# Side-chain swaps in a minibinder against a DUF86 domain-containing protein

The target, a DUF86 domain-containing protein from Micrococcales: MPALLADIARFAASARRVTARGHARFVDPDDDEQRRIARSLVVDLSSAADRLPASFRDARPEIDWSGIRAVRNYVAHDYDGTDMEVLWRVVAVEFPRIADALSA

The starting design, an 82-residue minibinder: NERLEELEFELDVLHGKLFLLRRIIGSLHEEYRETAAQGGSEESQERLAEIERQIARFQALYDETKAEAVEVKRQMAEVRNQ

Structure prediction before any mutation:
């Protein structure tokens, strides 16, 4: 379990770096590097969250665990159809919220 | 049935998108309330209008995605009745 939490913290730090590089770079039609990183982070976070013990997840009901899993399915399998603004808000808003909740 | 499996996968993807859109719209409503509580300056009024436009945009996308999911469910029912 400590290794999973360390992985999630690392993924959250990566999400913060994507956000810090700015929205303009994120949505640049000629450079998809940041969007590819964001998609990978969603999959990685969701996979790590799925491996956490049920007792740990049950102790944190404010985190929407089933929603994290559902978002993975969308992002992992709809690369061409993924809305850039949806993905941006996941990285800029939802990931920091999840990381903060896990730190409490 | 290969066709049914494809439709089930597509529906699962659409449900993930709907779930994410609900969270985004909820987050934008929170931002609206916080911005409104800060006062009535022209800058605050402009930000409120922008948040409203974003809510409308994501709500429209949600409605479109929901209609798509309904259509996929209809197609699944057709396959099952064959």
């Amino acid at each position: 379990m400590p290794a999973l939490l360390a992985d999630i913290a690392r993924f959250a730090a990566s999400a913060r770096r994507v956000t810090a590089r700015g929205h303009a770079r994120f949505v640049d039609p000629d450079d998809d590097e940041q969007r590819r990183i964001a998609r990978s982070l969603v999959v990685d976070l969701s996979s790590a969250a799925d491996r956490l013990p049920a007792s740990f997840r049950d102790a944190r009901p404010e985190i929407d665990w089933s929603g994290i899993r559902a978002v993975r399915n969308y992002v992992a399998h709809d690369y061409d159809g993924t809305d850039m603004e949806v993905l941006w808000r996941v990285v800029a808003v939802e990931f920091p919220r999840i990381a903060d909740a896990l730190s409490a | 049935n290969e066709r049914l499996e494809e439709l089930e996968f597509e529906l699962d993807v659409l449900h993930g998108k709907l779930f994410l859109l609900r969270r985004i719209i909820g987050s934008l409503h929170e931002e609206y309330r916080e911005t409104a509580a800060q006062g009535g300056s022209e800058e605050s009024q402009e930000r409120l209008a922008e948040i409203e436009r974003q809510i409308a945009r994501f709500q429209a996308l949600y409605d479109e995605t929901k209609a798509e999911a309904v259509e996929v469910k209809r197609q699944m029912a057709e396959v099952r009745n064959q």

All structures and binding outcomes described here were computed, not measured.

The site was mostly helical. The target's Val71, Tyr74, Val86 and Val90 formed a hydrophobic patch, bordered by polar residues including Asp64, Asn73, Asp83, Arg89, Glu94 and Arg97. The binder laid its first helix across this surface, with its second helix near the target's Asp83 and Glu85. Each mutant was built from the working design, the best so far, and compared with it.

## Leu21 to Lys

Swapping Leu21 to Lys gave a mutant that ranked worse. The leucine had only grazed the target's Val86, yet the mutant could not be placed reliably on the target. So small a contact does not explain the result; the leucine may have supported the binder's own fold.

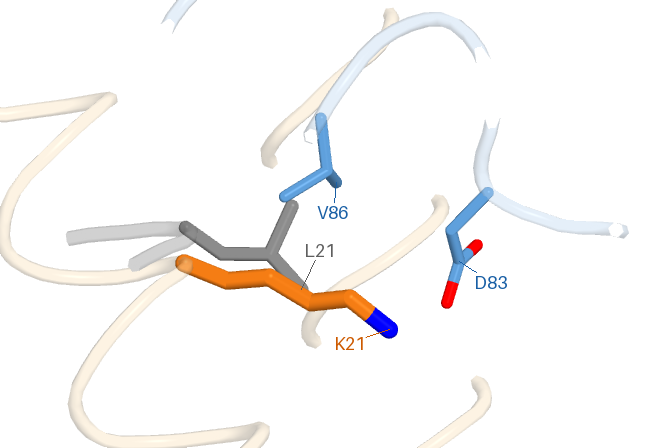
Leu21 to Lys near the target's Asp83 and Val86, with the old side chain gray, the new one orange and target residues blue. Dashes in these pictures mark polar contacts in a single prediction; the description keeps to bonds found in a majority of the models.

## Asp12 to Glu, Leu28 to Ile and Glu31 to Lys

Together, these swaps had a negative predicted effect. Asp12 had hydrogen-bonded to the target's Asn73, while Leu28 lay against the target's Arg89 and Glu31 formed a salt bridge with it. No dependable complex emerged. Lysine would turn that attraction into repulsion, though the blame could not be assigned to one swap.

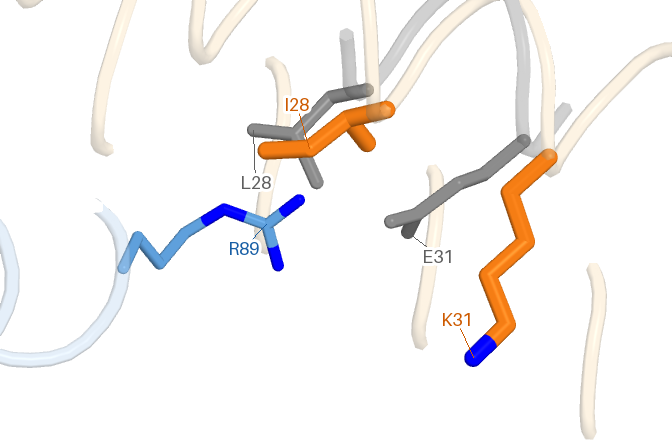
Leu28 to Ile and Glu31 to Lys beside the target's Arg89.

## Leu28 to Arg

With Leu28 changed to Arg, the binder was expected to be weaker. Leucine had rested against the target's Arg89, and the mutant's position was uncertain. A second positive charge there was probably unwelcome, so the starting design remained the working design.

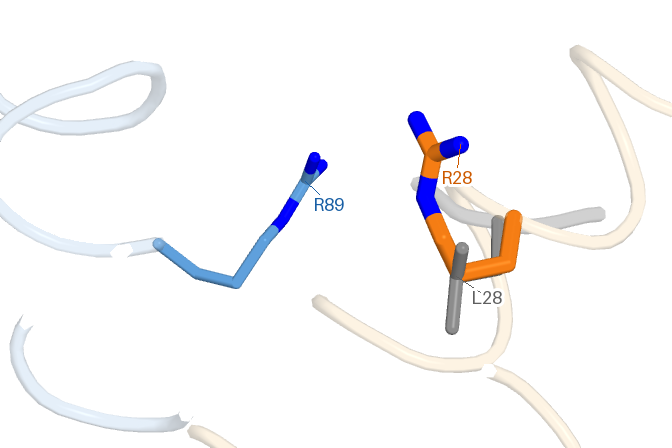
Leu28 to Arg beside the target's Arg89.

## Arg57 to Gly

The Arg57 to Gly mutant ranked better and became the working design. Arginine, on the second helix, had made a salt bridge with the target's Asp83 and leaned on Glu85; glycine made no lasting contact. On the first helix, however, Phe9 and Val13 gained contact with the target's Asn73, and Phe19 with its Ile68. Removing the long side chain may have let the binder settle more snugly.

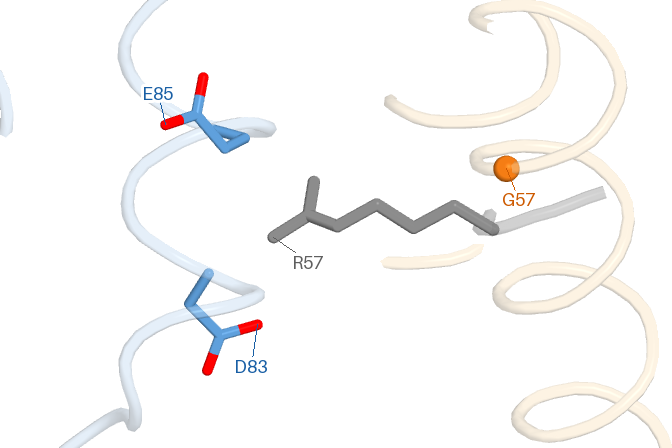
Arg57 to Gly near the target's Asp83 and Glu85.

## Phe9 to Tyr

The predicted effect of Phe9 to Tyr was positive, and the swap was kept. Phenylalanine had touched the target's Asn73, whereas tyrosine reached His77 as well. A ring tipped with a hydroxyl plausibly suited this polar edge.

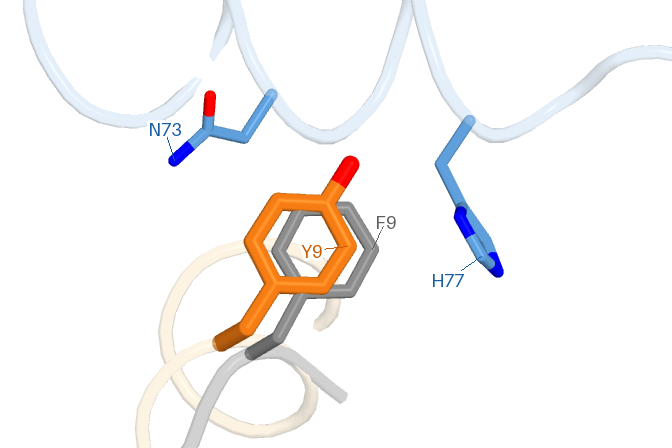
Phe9 to Tyr with the target's Asn73 and His77.

## Asp12 to Thr

Changing Asp12 to Thr was expected to give a much weaker binder. Aspartate by now only brushed the target's Ala70 and Asn73. Threonine sat more firmly against Asn73, but the binder's Tyr9 and Val13 lost that residue, and Phe19 lost the target's Ile68. The binder's Arg23 also came close to the like-charged Arg97 of the target. The local gain seemed to come with a poorer fit along the helix, and the swap was dropped.

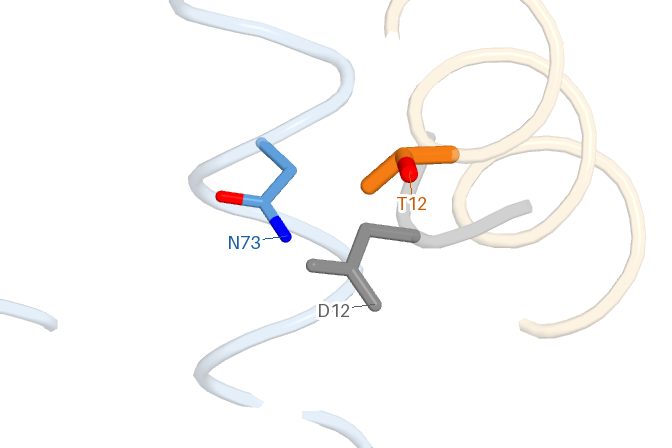
Asp12 to Thr beside the target's Asn73.

## Leu20 to Phe

Leu20 to Phe ranked better and was carried forward. Leucine had sat among the target's Val71, Tyr74, Val86 and Val90. Phenylalanine gave up Val86 but kept the others and reached Val42, suggesting that the longer, flat side chain filled this hydrophobic pocket more fully.

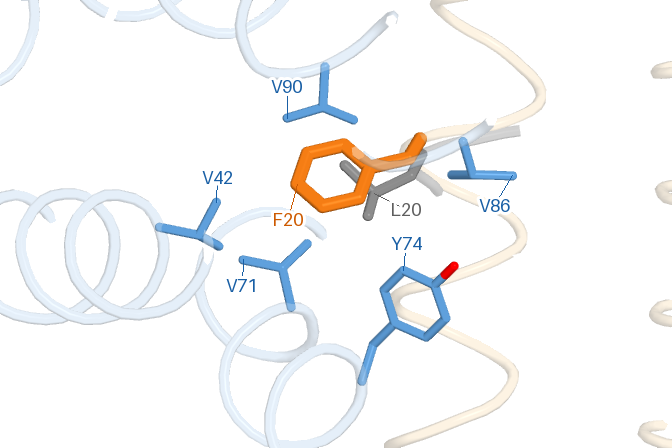
Leu20 to Phe among the target's Val42, Val71, Tyr74, Val86 and Val90.

## Val13 to Ala, Phe20 to Leu and Arg23 to Gln

This mutant ranked far worse. Valine had touched the target's Asn73, Tyr74 and His77, and alanine kept only His77. Leu20 traded the target's Val42 back for Val86. Arginine had lain against the target's Ile98 and formed a salt bridge with Glu94, which glutamine scarcely reached. The binder's Tyr9 and Phe19 lost contacts too. Undoing Phe20 probably contributed, but no swap was isolated.

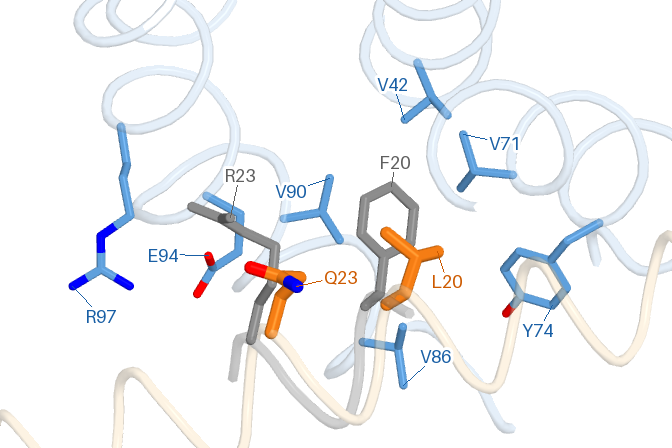
Phe20 to Leu and Arg23 to Gln, with target residues including Val42, Tyr74, Val90 and Glu94.

## Arg22 to His

Arg22 to His had a strongly negative predicted effect. The arginine had formed a salt bridge with the target's Asp64, and without it no convincing binding position was found. Histidine is shorter and mostly uncharged at neutral pH, so it probably could not replace that pairing.

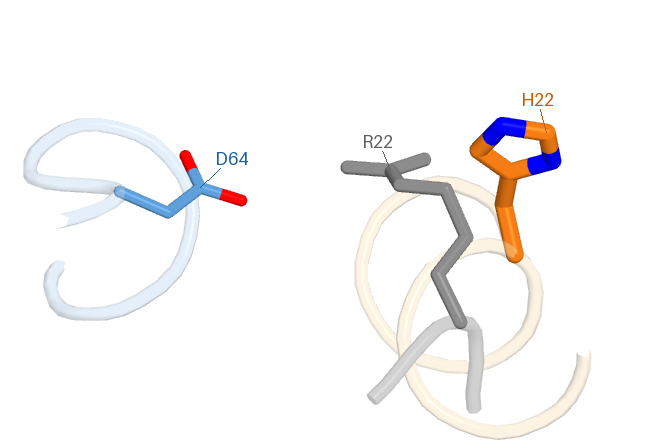
Arg22 to His beside the target's Asp64.

## Asp12 to Thr with Phe20 in place

Retried on the working design that now carried Phe20, Asp12 to Thr ranked far worse. Aspartate had lightly touched the target's Ala70 and Asn73, and threonine only skimmed Asn73. Farther along, the binder's Phe19 lost the target's Ile98, and Ser27 lost its hydrogen bond to the target's Arg89. Again the cost appeared to lie away from the swap itself.

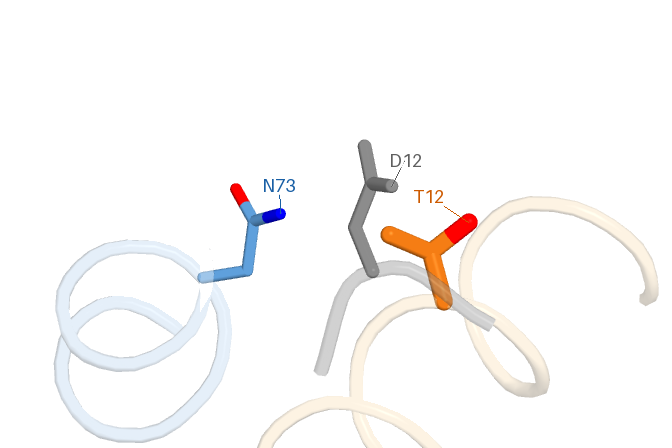
Asp12 to Thr near the target's Asn73.

## Asp12 to Thr, Val13 to Ala and Arg23 to Leu

This combination was expected to be a stronger binder, and all three swaps entered the working design. Threonine now nestled against the target's Ala70 and Asn73, which aspartate had only grazed. Alanine kept the target's Asn73 but gave up Tyr74 and His77. Leucine retained arginine's packing against the target's Glu94 and Ile98, without the salt bridge.

Thr12 had ranked far worse alone, so its effect depended on its company. A smaller neighbor may have made room for it, or leucine may have helped by removing a positive charge near the target's Arg97. The mutants did not separate these possibilities.

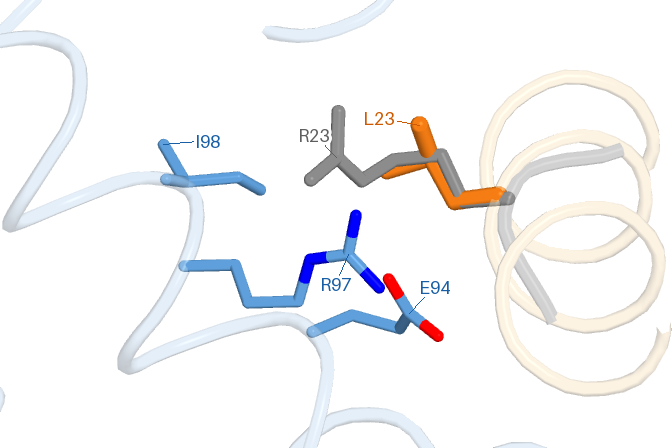
Arg23 to Leu with the target's Glu94, Arg97 and Ile98.

## Phe19 to Tyr, Leu21 to Tyr and Leu61 to Gln

The predicted effect of these swaps was strongly negative. Phe19 had been nested among the target's Asp64, Gly67, Ile68, Val71 and Ile98. Leu21 had just reached the target's Val86, and Leu61 its Thr82 and Val86. The mutant had no trustworthy placement. Burying a hydroxyl at position 19 could have been costly, but either leucine swap might also have been responsible.

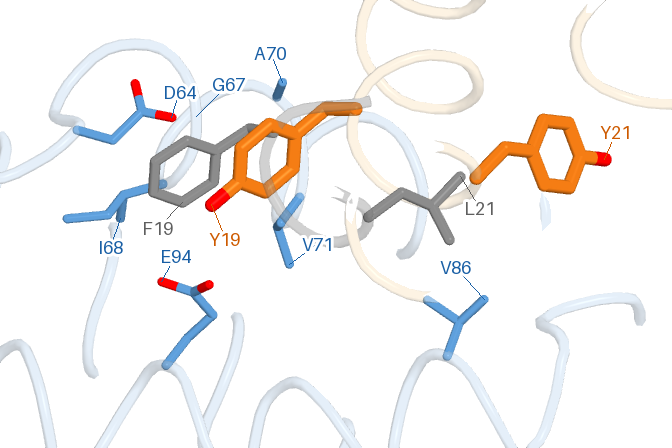
Phe19 to Tyr and Leu21 to Tyr, with target residues including Asp64, Ile68, Val71 and Val86.

## Leu21 to Lys on the updated design

On this background, Leu21 to Lys ranked far worse. As before, the leucine made only marginal contact with the target's Val86, and the mutant could not be positioned with confidence. The interface contacts still offered no explanation.

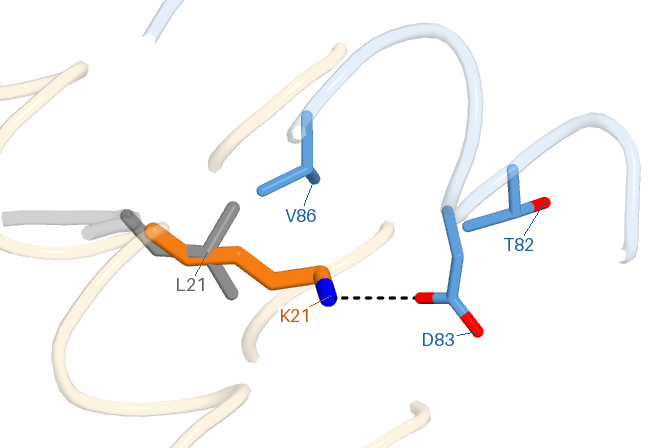
Leu21 to Lys near the target's Thr82, Asp83 and Val86.

## Phe19 to Gln

The Phe19 to Gln mutant was expected to be a much weaker binder. The ring had covered the target's Gly67 and its neighbors Asp64, Ile68, Val71 and Ile98, while glutamine yielded no reliable complex. This single swap suggested that the largely nonpolar surface needed a nonpolar partner, consistent with the earlier mutant containing Tyr19.

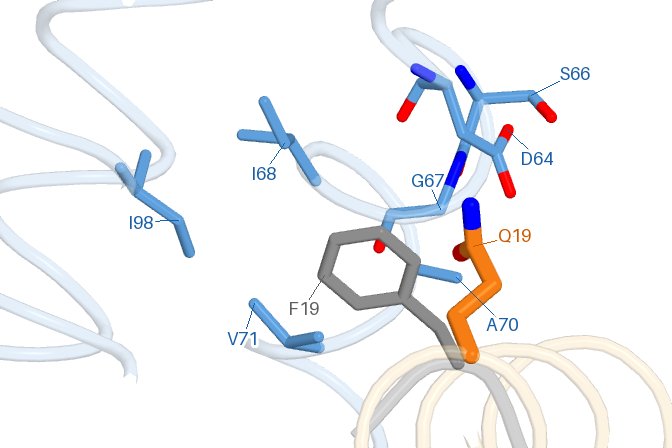
Phe19 to Gln, laid onto the earlier design's pose, with target residues including Gly67, Ile68, Val71 and Ile98.

## Tyr9 to Gln, Phe20 to Leu and Ile24 to Glu

These swaps together ranked far worse. Tyr9 had rested on the target's Asn73, Phe20 had reached its Val42, and Ile24 had lain against its Val86, Arg89 and Glu94. No clear binding arrangement remained. Glutamate would put a charge beside a valine and another glutamate, a plausible cost, though both aromatic rings were removed at the same time.

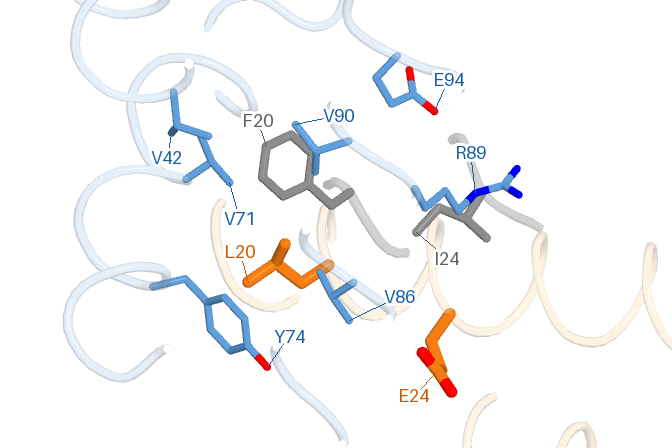
Phe20 to Leu and Ile24 to Glu, with target residues including Val42, Val86, Arg89 and Glu94.

## Tyr9 to Leu, Ala13 to Val and Phe20 to Trp

The predicted effect here was strongly negative, leaving the working design unchanged. Leu9 lost tyrosine's contact with the target's Asn73 and only brushed His77, while Val13 added His77 to alanine's Asn73 contact. Trp20 lost the target's Val42 and spread toward Glu94 and Ile98. The binder's Thr12 also lost the target's Ala70, and Phe19 its Ile68 and Ile98. Tryptophan may have crowded Phe19, although it was not tested alone.

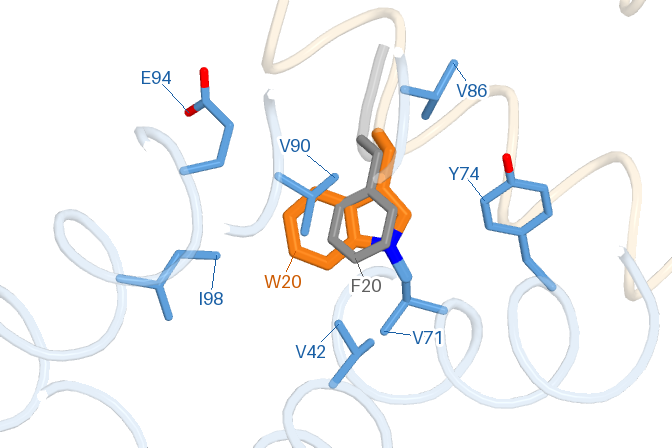
Phe20 to Trp, with target residues including Val42, Val71, Glu94 and Ile98.

## The final design

The best design overall carried Phe9 to Tyr, Asp12 to Thr, Val13 to Ala, Leu20 to Phe, Arg23 to Leu and Arg57 to Gly. It ranked far better than the start, and its interface was predicted with confidence.

Its sequence: NERLEELEYELTALHGKLFFLRLIIGSLHEEYRETAAQGGSEESQERLAEIERQIAGFQALYDETKAEAVEVKRQMAEVRNQ

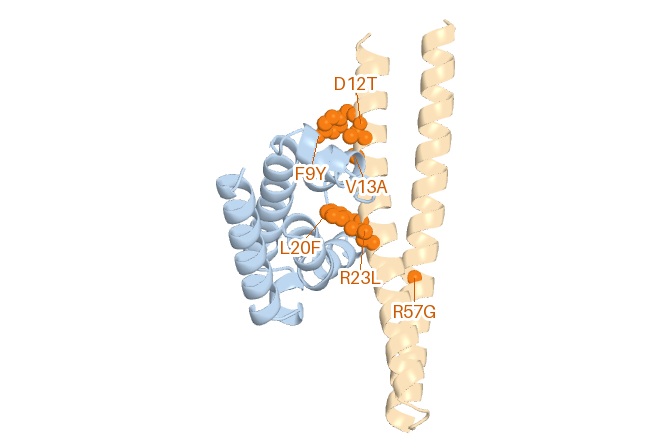
The whole final complex, with the target pale blue, the binder pale orange and side chains that differ from the start as orange spheres.

## What this target wants from a binder

The predictions favored a hydrophobic center on the binder's first helix: Phe19 over the target's Gly67, Ile68, Val71 and Ile98, and Phe20 reaching its Val42 beside Tyr74 and Val90. The binder's Leu23, Ile24 and Phe58 extended this surface. Around the target's Asn73, Tyr9 was favored, while Thr12 and Ala13 ranked better only as a set with Leu23.

At the rim, the favored design paired opposite charges: the binder's Lys17, Arg22, Glu30 and Glu31 with the target's Asp83, Asp64, Arg97 and Arg89, respectively. Only the Arg22 pairing was tested alone. Salt bridges were not all worth keeping, since glycine outranked arginine at binder position 57.

The predictions argued against a polar side chain at binder position 19, lysine at 21, histidine at 22 and added positive charge facing the target's Arg89. Leucine at 20 was less favored than phenylalanine, and tryptophan at 20 and glutamate at 24 were suspect, though seen only in combination.